The starting design is a 71-residue minibinder set against a PPOX class F420-dependent enzyme from Actinomycetota. It touches this target mainly through its third and fourth helices and the loop between them.

Target: MAGRGGWYGGGVSETIMLPESLRTLVESGPMAHLSTVNADGSPQVSVIWIGLDGQDLVSGHQHSGVKIRNMERDPRVVLSFDAPRVPGTFLDENAVLRARAVVEPTDNAWDLLDRLAKVYIGPEATFPVERRPGFIVRYKIERIGGVGPWA

Starting binder: SESAAELQRKYDIVRSRAERAGVRDLSDAEIREVVEELRALSERQVRALLAALSDPADFRDFVRTVRRRAS

This is the structural model for those sequences.
């Protein structure tokens, strides 16, 4: 099997370059809903802070909780977040992203969380938890959907 | 100055988050210590902060940090 747009194997990733409109949305600090797959195949959903590192979406975590263990076992995830409400419109724009997660243990998860605290809490904020070793999750986007200029 | 209603709403937000995180052994006084540490934040900012603390362990670390600063 071969062809452009196919699922032909060969080690090539189908990672998508992030549109500028989607980068702008992520930078606005939306509450991101992360869906992961539990060991029994059922979905798990949690709210996270989401950020950018190059073409990747990233999140920081200081503990190996359910979502971290799920993504280590099965990297298939969906991220969803809304754009700010525009008064007078029927439906807020939204992004729905299919991605693969790469979980990386790191001493620097706190630094990402502190950078995001300035977006999500306010420009003078510091992440209000003591630093500890944790994880950065890197989301390799495979498909972009939803309602907006990125779809 | 923050009103009594605003403080109560922050208390309710934090108490609810602790319960959902499985952190059920916090007294009223301990929750008030946490809310006092968050007094400069609006309710929206409190909810945004707590979104980063969805795991029980993250929430416990946050409470521990607040209590150490209060002592």
């Amino acid at each position: 099997m071969a062809g452009r747009g196919g699922w032909y194997g060969g080690g090539v990733s189908e990672t998508i370059m992030l549109p500028e409109s989607l980068r702008t949305l992520v930078e606005s600090g939306p509450m991101a809903h992360l869906s992961t797959v539990n060991a029994d195949g059922s979905p798990q959903v949690s709210v996270i802070w989401i950020g950018l590192d190059g073409q990747d979406l990233v999140s920081g975590h200081q503990h190996s909780g359910v979502k971290i263990r799920n993504m280590e076992r099965d990297p298939r995830v969906v991220l969803s977040f809304d754009a700010p409400r525009v008064p007078g419109t029927f439906l807020d724009e939204n992004a729905v992203l299919r991605a693969r997660a790469v979980v990386e243990p790191t001493d620097n998860a706190w630094d990402l969380l502190d950078r995001l605290a300035k977006v999500y809490i306010g420009p003078e904020a510091t992440f209000p938890v003591e630093r500890r070793p944790g994880f950065i999750v890197r989301y390799k986007i495979e498909r972009i959907g939803g309602v907006g200029p990125w779809a | 100055s923050e009103s009594a209603a605003e403080l109560q709403r922050k208390y309710d937000i934090v108490r609810s988050r602790a319960e959902r995180a499985g952190v059920r052994d916090l007294s009223d006084a301990e929750i008030r210590e946490v809310v006092e540490e968050l007094r400069a934040l609006s309710e929206r900012q409190v909810r945004a902060l707590l979104a980063a603390l969805s795991d029980p362990a993250d929430f416990r670390d946050f409470v521990r940090t607040v209590r150490r600063r209060a002592s």

The binder's Leu49, Leu53 and Phe62 rest on a nonpolar stretch of the target made of Ile121, Phe127, Pro128 and Val129. Polar contacts reach the target's His63, Lys67, Glu130 and Arg132. All structures and binding effects here are model predictions, not experimental findings.

Each design is compared with the parent sequence, the best so far. Substitutions are always in the binder and carry forward only where stated.

## Positions 51 and 64

Ala51 rests on the target's Val47, and Arg64 forms a salt bridge with its Glu130. Gain, loss or no change from serine in place of Ala51 and histidine in place of Arg64?

Prediction: No real change. Ser51 keeps the packing and hydrogen-bonds to the target's Trp49, while His64 makes no lasting contact. The salt bridge may be dispensable, or the effects may cancel.

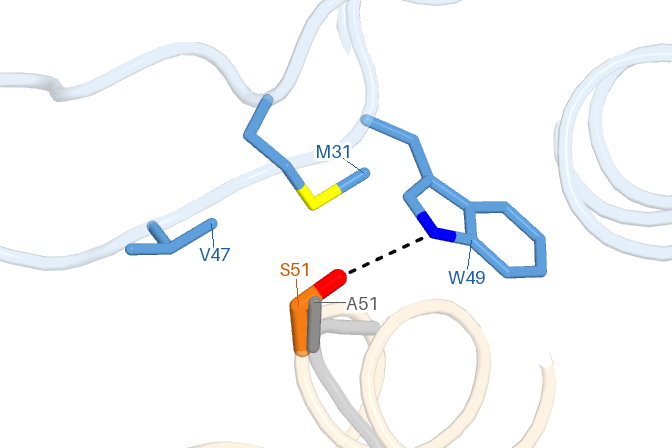
Serine in place of Ala51, with the old side chain gray, the new one orange and the target's Met31, Val47 and Trp49 blue. Each close-up shows one of several predicted models, with close polar atoms joined by dashes; the text counts only contacts that most of the models share.

## Position 49

Leu49 lies against the target's Ile121 and Pro128. Would aspartate in place of Leu49 be an upgrade?

Prediction: No, a large downgrade. The binder has no reliable modelled placement, probably because burying a charge against nonpolar residues is costly.

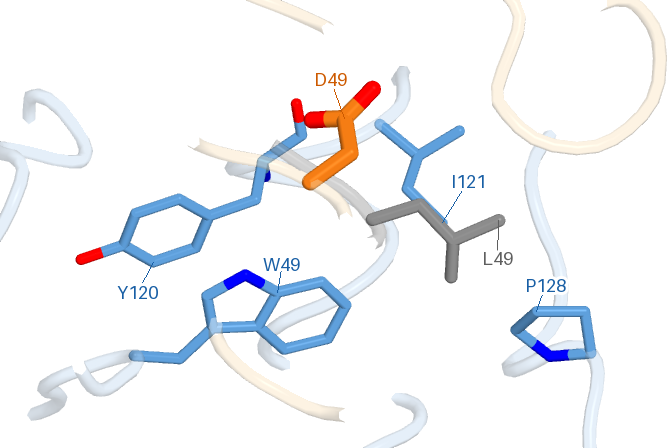
Aspartate in place of Leu49, near the target's Ile121 and Pro128.

## Positions 57 and 65

Ala57 touches the target's His63, and Thr65 hydrogen-bonds to the backbone of its Glu130. Is it favourable to put serine in place of Ala57 and leucine in place of Thr65?

Prediction: No, strongly unfavourable. Ser57 keeps its contact, while Leu65 trades the hydrogen bond for packing on the target's Pro128 and Val129. Losing the hydroxyl may matter, but either substitution could be responsible.

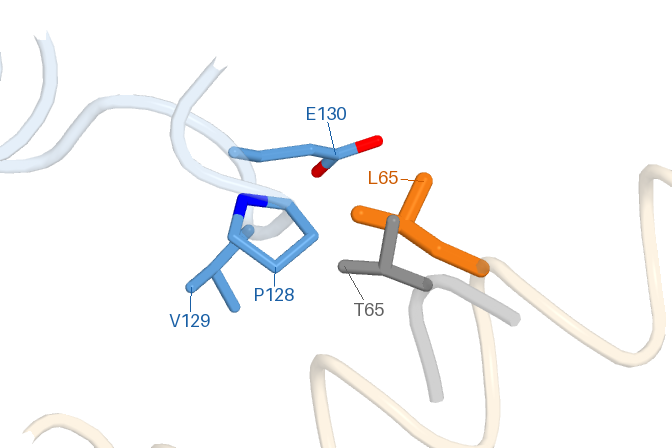
Leucine in place of Thr65, near the target's Pro128, Val129 and Glu130.

## Position 65

Would serine in place of Thr65, that same hydrogen-bonding residue, hurt the binder's grip?

Prediction: No, binding should hold steady. Serine keeps the bond to the target's Glu130, and the binder's Arg69 gains one to the backbone of the target's Pro128. Threonine's methyl group seems unnecessary.

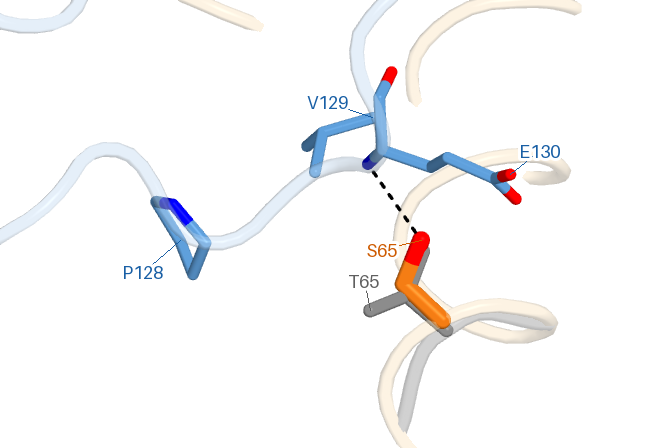
Serine in place of Thr65, near the target's Pro128, Val129 and Glu130.

## Position 52

Ala52, in the connecting loop, sits against the target's Trp49. Is valine in place of Ala52 likely to hurt the interaction?

Prediction: Yes, it likely does. Valine also reaches the target's Phe127, but the binder's Leu53 loses that contact, and its Asp61 loses a salt bridge to the target's Arg132. The branched side chain may push its neighbours out of position.

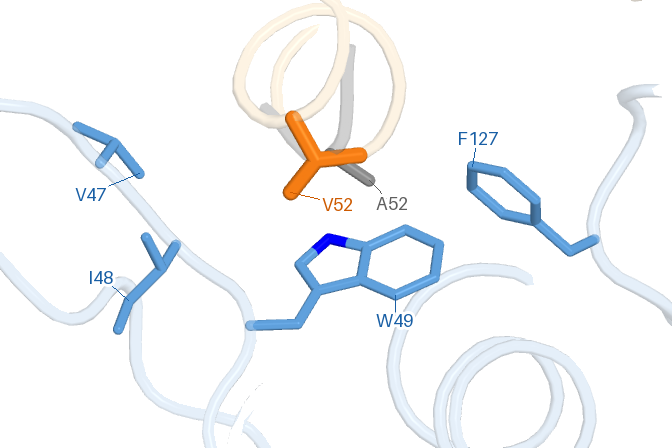
Valine in place of Ala52, near the target's Trp49 and Phe127.

## Position 54

Ser54 hydrogen-bonds to the target's Lys67. Gain, loss or no change from alanine in place of Ser54?

Prediction: Essentially no change. Alanine makes no persistent contact, so the bond seems worth little, perhaps because water can replace it.

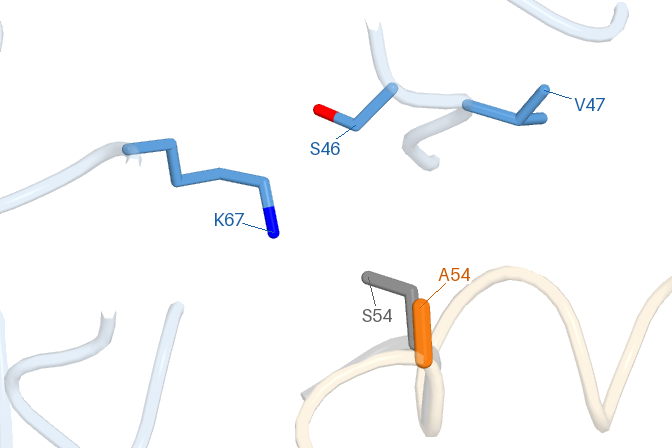
Alanine in place of Ser54, near the target's Val47 and Lys67.

## Position 52 again

Suppose we put methionine in place of Ala52, against the target's Trp49. Is that an upgrade?

Prediction: No, a steep downgrade. No dependable bound arrangement emerges. Methionine may be too long for the space.

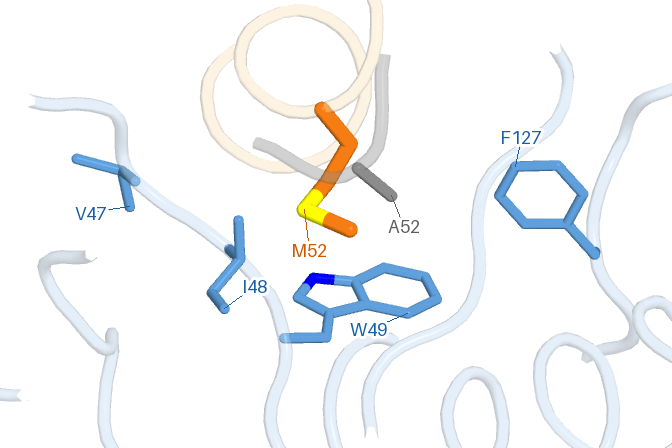
Methionine in place of Ala52, near the target's Trp49 and Phe127.

## Position 62

The binder's Phe62 covers the target's Pro128 and Val129. Is glutamine in place of Phe62 favourable?

Prediction: No, very unfavourable. The binder's position becomes uncertain. A flexible polar amide is probably a poor replacement for a ring on this greasy surface.

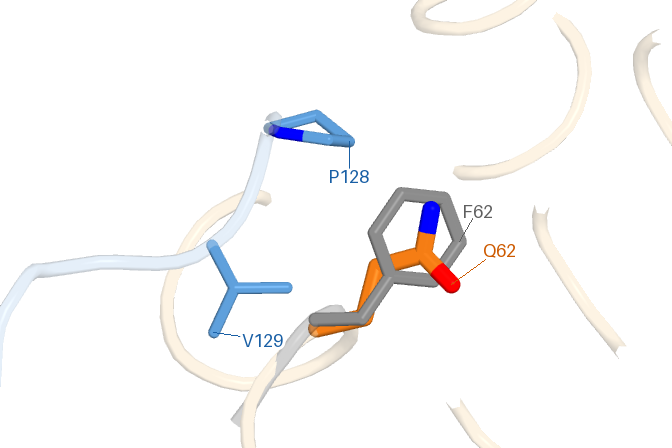
Glutamine in place of Phe62, near the target's Pro128 and Val129.

## Positions 53 and 58

Leu53 contacts the target's Phe127, and Asp58 its His63. Would phenylalanine in place of Leu53 and alanine in place of Asp58 hurt the grip?

Prediction: No, they would improve it, and this becomes the parent sequence. Phe53 spans the target's Phe127, Pro128 and Val129, while Ala58 only grazes its Gln62 and His63. The binder's Ala51, Ala52 and Ser54 also gain contacts with the target's Met31, Phe127 and Val47 backbone, respectively. Broader packing, removal of a charge or both could explain the gain.

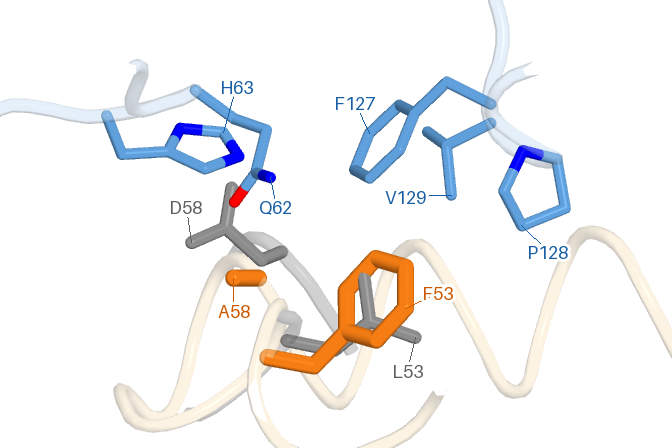
Phenylalanine in place of Leu53 and alanine in place of Asp58, near the target's Gln62, His63, Phe127, Pro128 and Val129.

## Position 15

Arg15, in the first helix, has no regular contact with the target. Is lysine in place of Arg15 likely to hurt?

Prediction: No, the interaction probably stays the same. Lysine keeps the charge and likewise stays off the interface.

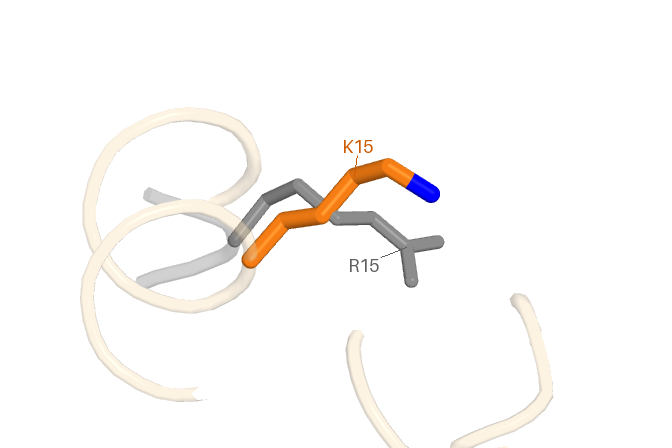
Lysine in place of Arg15, with no target residue close enough to draw.

## Position 58

Ala58 brushes the target's Gln62 and His63. Gain, loss or no change from tyrosine in place of Ala58?

Prediction: A large loss. Tyrosine presses against both residues, but other contacts vanish, including the binder's Ala48 against the target's Tyr120. The ring may wedge the partners apart.

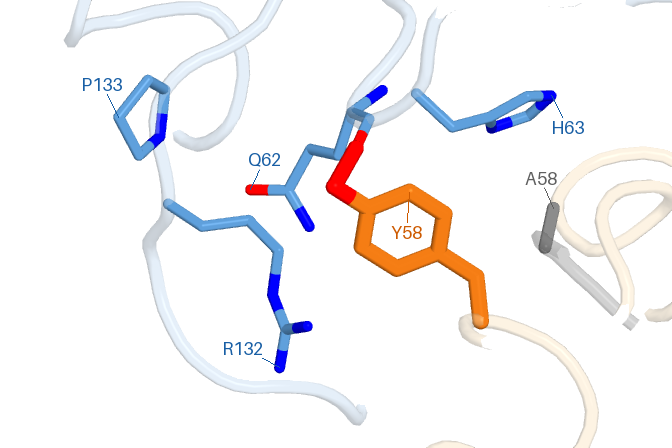
Tyrosine in place of Ala58, near the target's Gln62 and His63.

## Positions 17 and 53

Arg17 skims the target's Met31, while Phe53 covers its Phe127, Pro128 and Val129. Would valine in place of Arg17 and leucine in place of Phe53 be an upgrade?

Prediction: No, more of a wash. Val17 has no stable contact, and Leu53 retains only the target's Phe127. Unless valine is compensating, this suggests Ala58 contributed to the earlier gain.

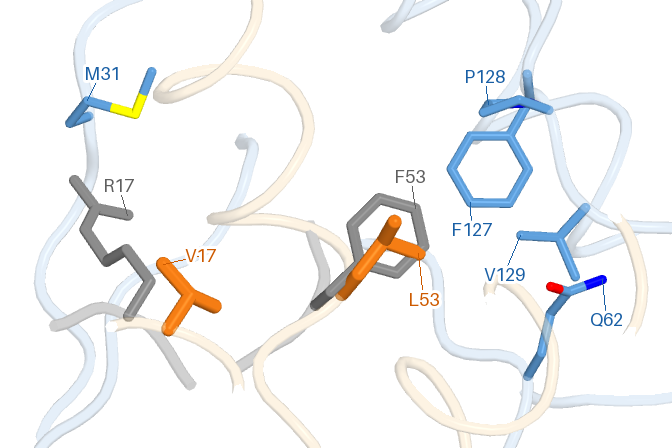
Leucine in place of Phe53 and valine in place of Arg17, with the target's Met31, Phe127, Pro128 and Val129.

## Position 58 again

Is isoleucine in place of Ala58, which lightly touches the target's Gln62 and His63, a favourable change?

Prediction: No, highly unfavourable. Isoleucine meets the target's Gln62 and Val129, and the binder's Ser54 swaps its hydrogen bonds to the target's Val47 and Lys67 for one to that glutamine. As with tyrosine, bulk seems to disturb the fit.

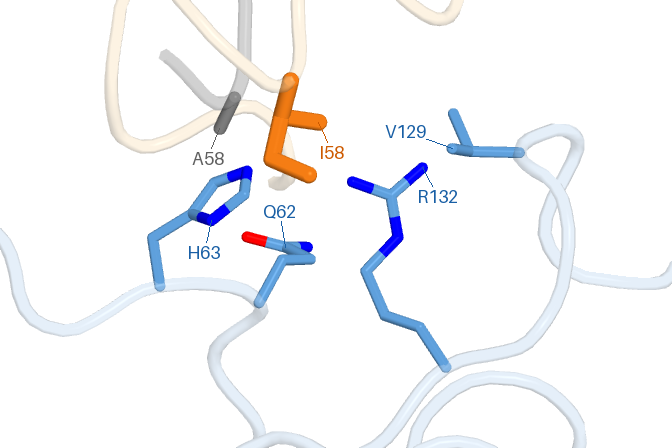
Isoleucine in place of Ala58, near the target's Gln62, His63 and Val129.

## Back to position 52

Ala52 now touches the target's Trp49 and Phe127. Would proline in place of Ala52 hurt the grip?

Prediction: No, it would improve it, giving a new parent sequence. Proline keeps both contacts and adds the target's Leu113, while the binder's Asp55 settles against the target's Gly65. The contacts with the target's Met31 and Val47 backbone disappear. Unlike valine or methionine, proline curls back onto its own backbone, so it may fill the space compactly while stiffening the loop.

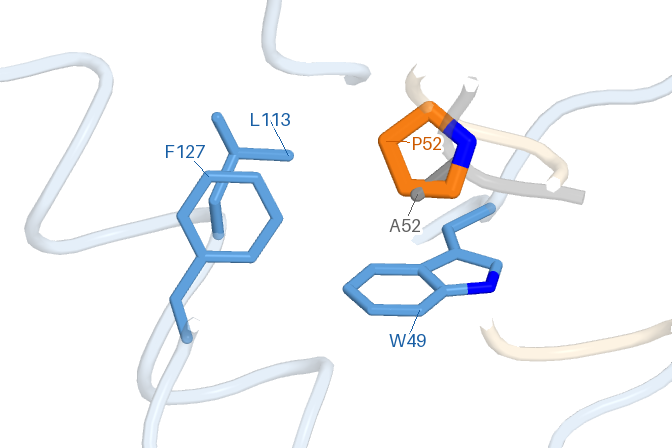
Proline in place of Ala52, near the target's Trp49, Leu113 and Phe127.

## Position 55

Asp55 lies against the target's Gly65. Is glutamate in place of Asp55 likely to hurt?

Prediction: No, binding probably stays level. Glutamate adds a hydrogen bond to the backbone of the target's Val66 and a salt bridge with its Lys67. The cost of shedding water and fixing a longer side chain may offset them.

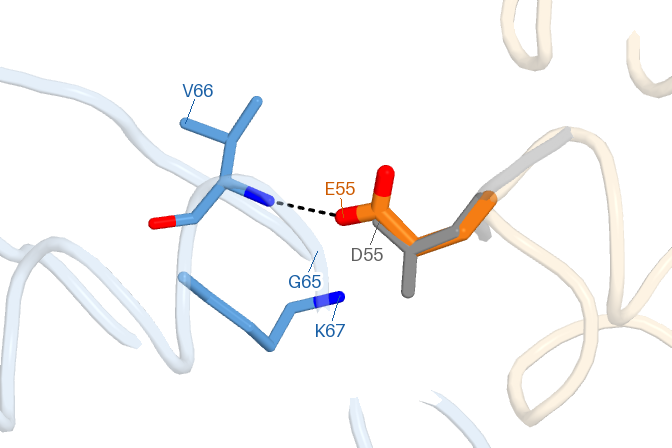
Glutamate in place of Asp55, near the target's Gly65, Val66 and Lys67.

## Positions 45 and 64

Gln45 hydrogen-bonds to the backbone of the target's Ile121, while Arg64 no longer makes a consistent contact. Gain, loss or no change from lysine in place of Gln45 and glutamine in place of Arg64?

Prediction: No appreciable change. Lys45 keeps the bond and leans on the same isoleucine, and Gln64 stays free. Either long hydrogen-bond donor seems to serve at position 45.

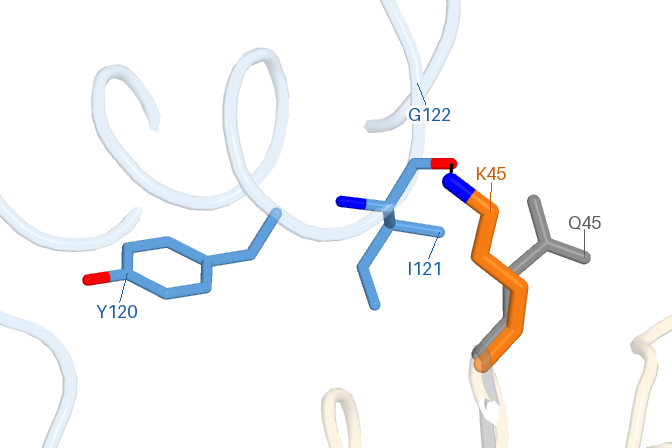
Lysine in place of Gln45, near the target's Tyr120, Ile121 and Gly122.

## Positions 48 and 53

Ala48 hydrogen-bonds through its backbone to the target's Trp49, and Phe53 covers the target's Phe127, Pro128 and Val129. Would glutamine in place of Ala48 and methionine in place of Phe53 be an upgrade?

Prediction: No, a downgrade. Both keep those contacts, Gln48 adds the target's Met31, and the binder's Thr65 regains its bond to the target's Glu130. The contacts do not explain the loss, and neither substitution can be singled out.

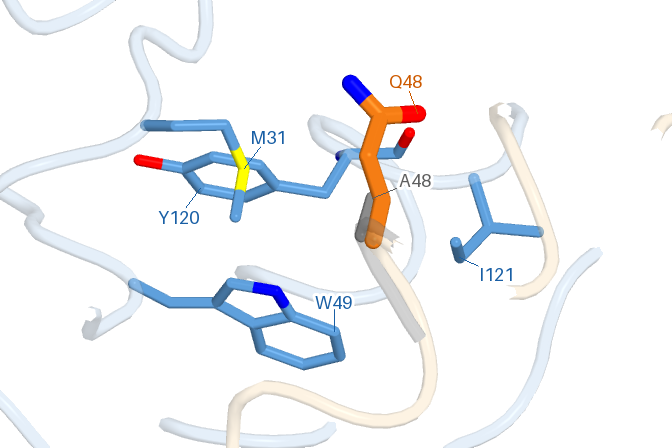
Glutamine in place of Ala48, near the target's Met31 and Trp49.

## What this target wants

The best design has proline in place of Ala52, phenylalanine in place of Leu53 and alanine in place of Asp58. It is predicted to bind far better than the start, with a confidently modelled interface.

Final binder: SESAAELQRKYDIVRSRAERAGVRDLSDAEIREVVEELRALSERQVRALLAPFSDPAAFRDFVRTVRRRAS

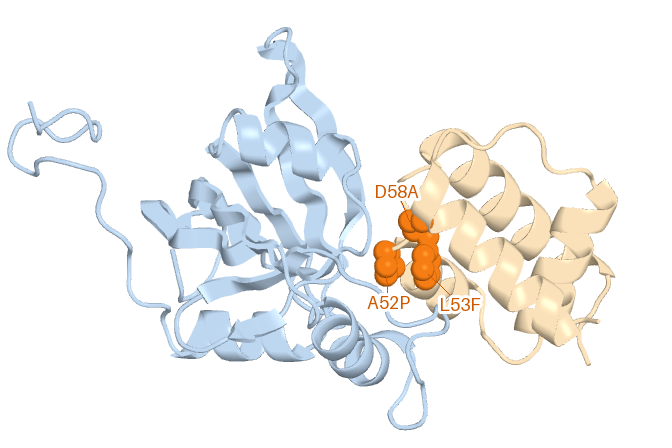
The final complex, with the target pale blue, the binder pale orange and the side chains that differ from the start as orange spheres.

The predictions favor a nonpolar centre, with the binder's Leu49, Phe53 and Phe62 covering the target's Ile121 and its stretch from Phe127 to Val129. Leucine also appears workable at binder position 53. Proline is the preferred residue among those tried at 52, against the target's Trp49, Leu113 and Phe127, and position 58 does best kept small.

The binder's polar rim looks more forgiving. Positions 45, 54, 55 and 64 accept substitutions with little predicted effect, and serine can stand in for Thr65. The modelled results argue against a charge at binder position 49, a polar amide at 62, valine or methionine at 52, and bulky residues at 58, even where the larger side chain makes new contacts.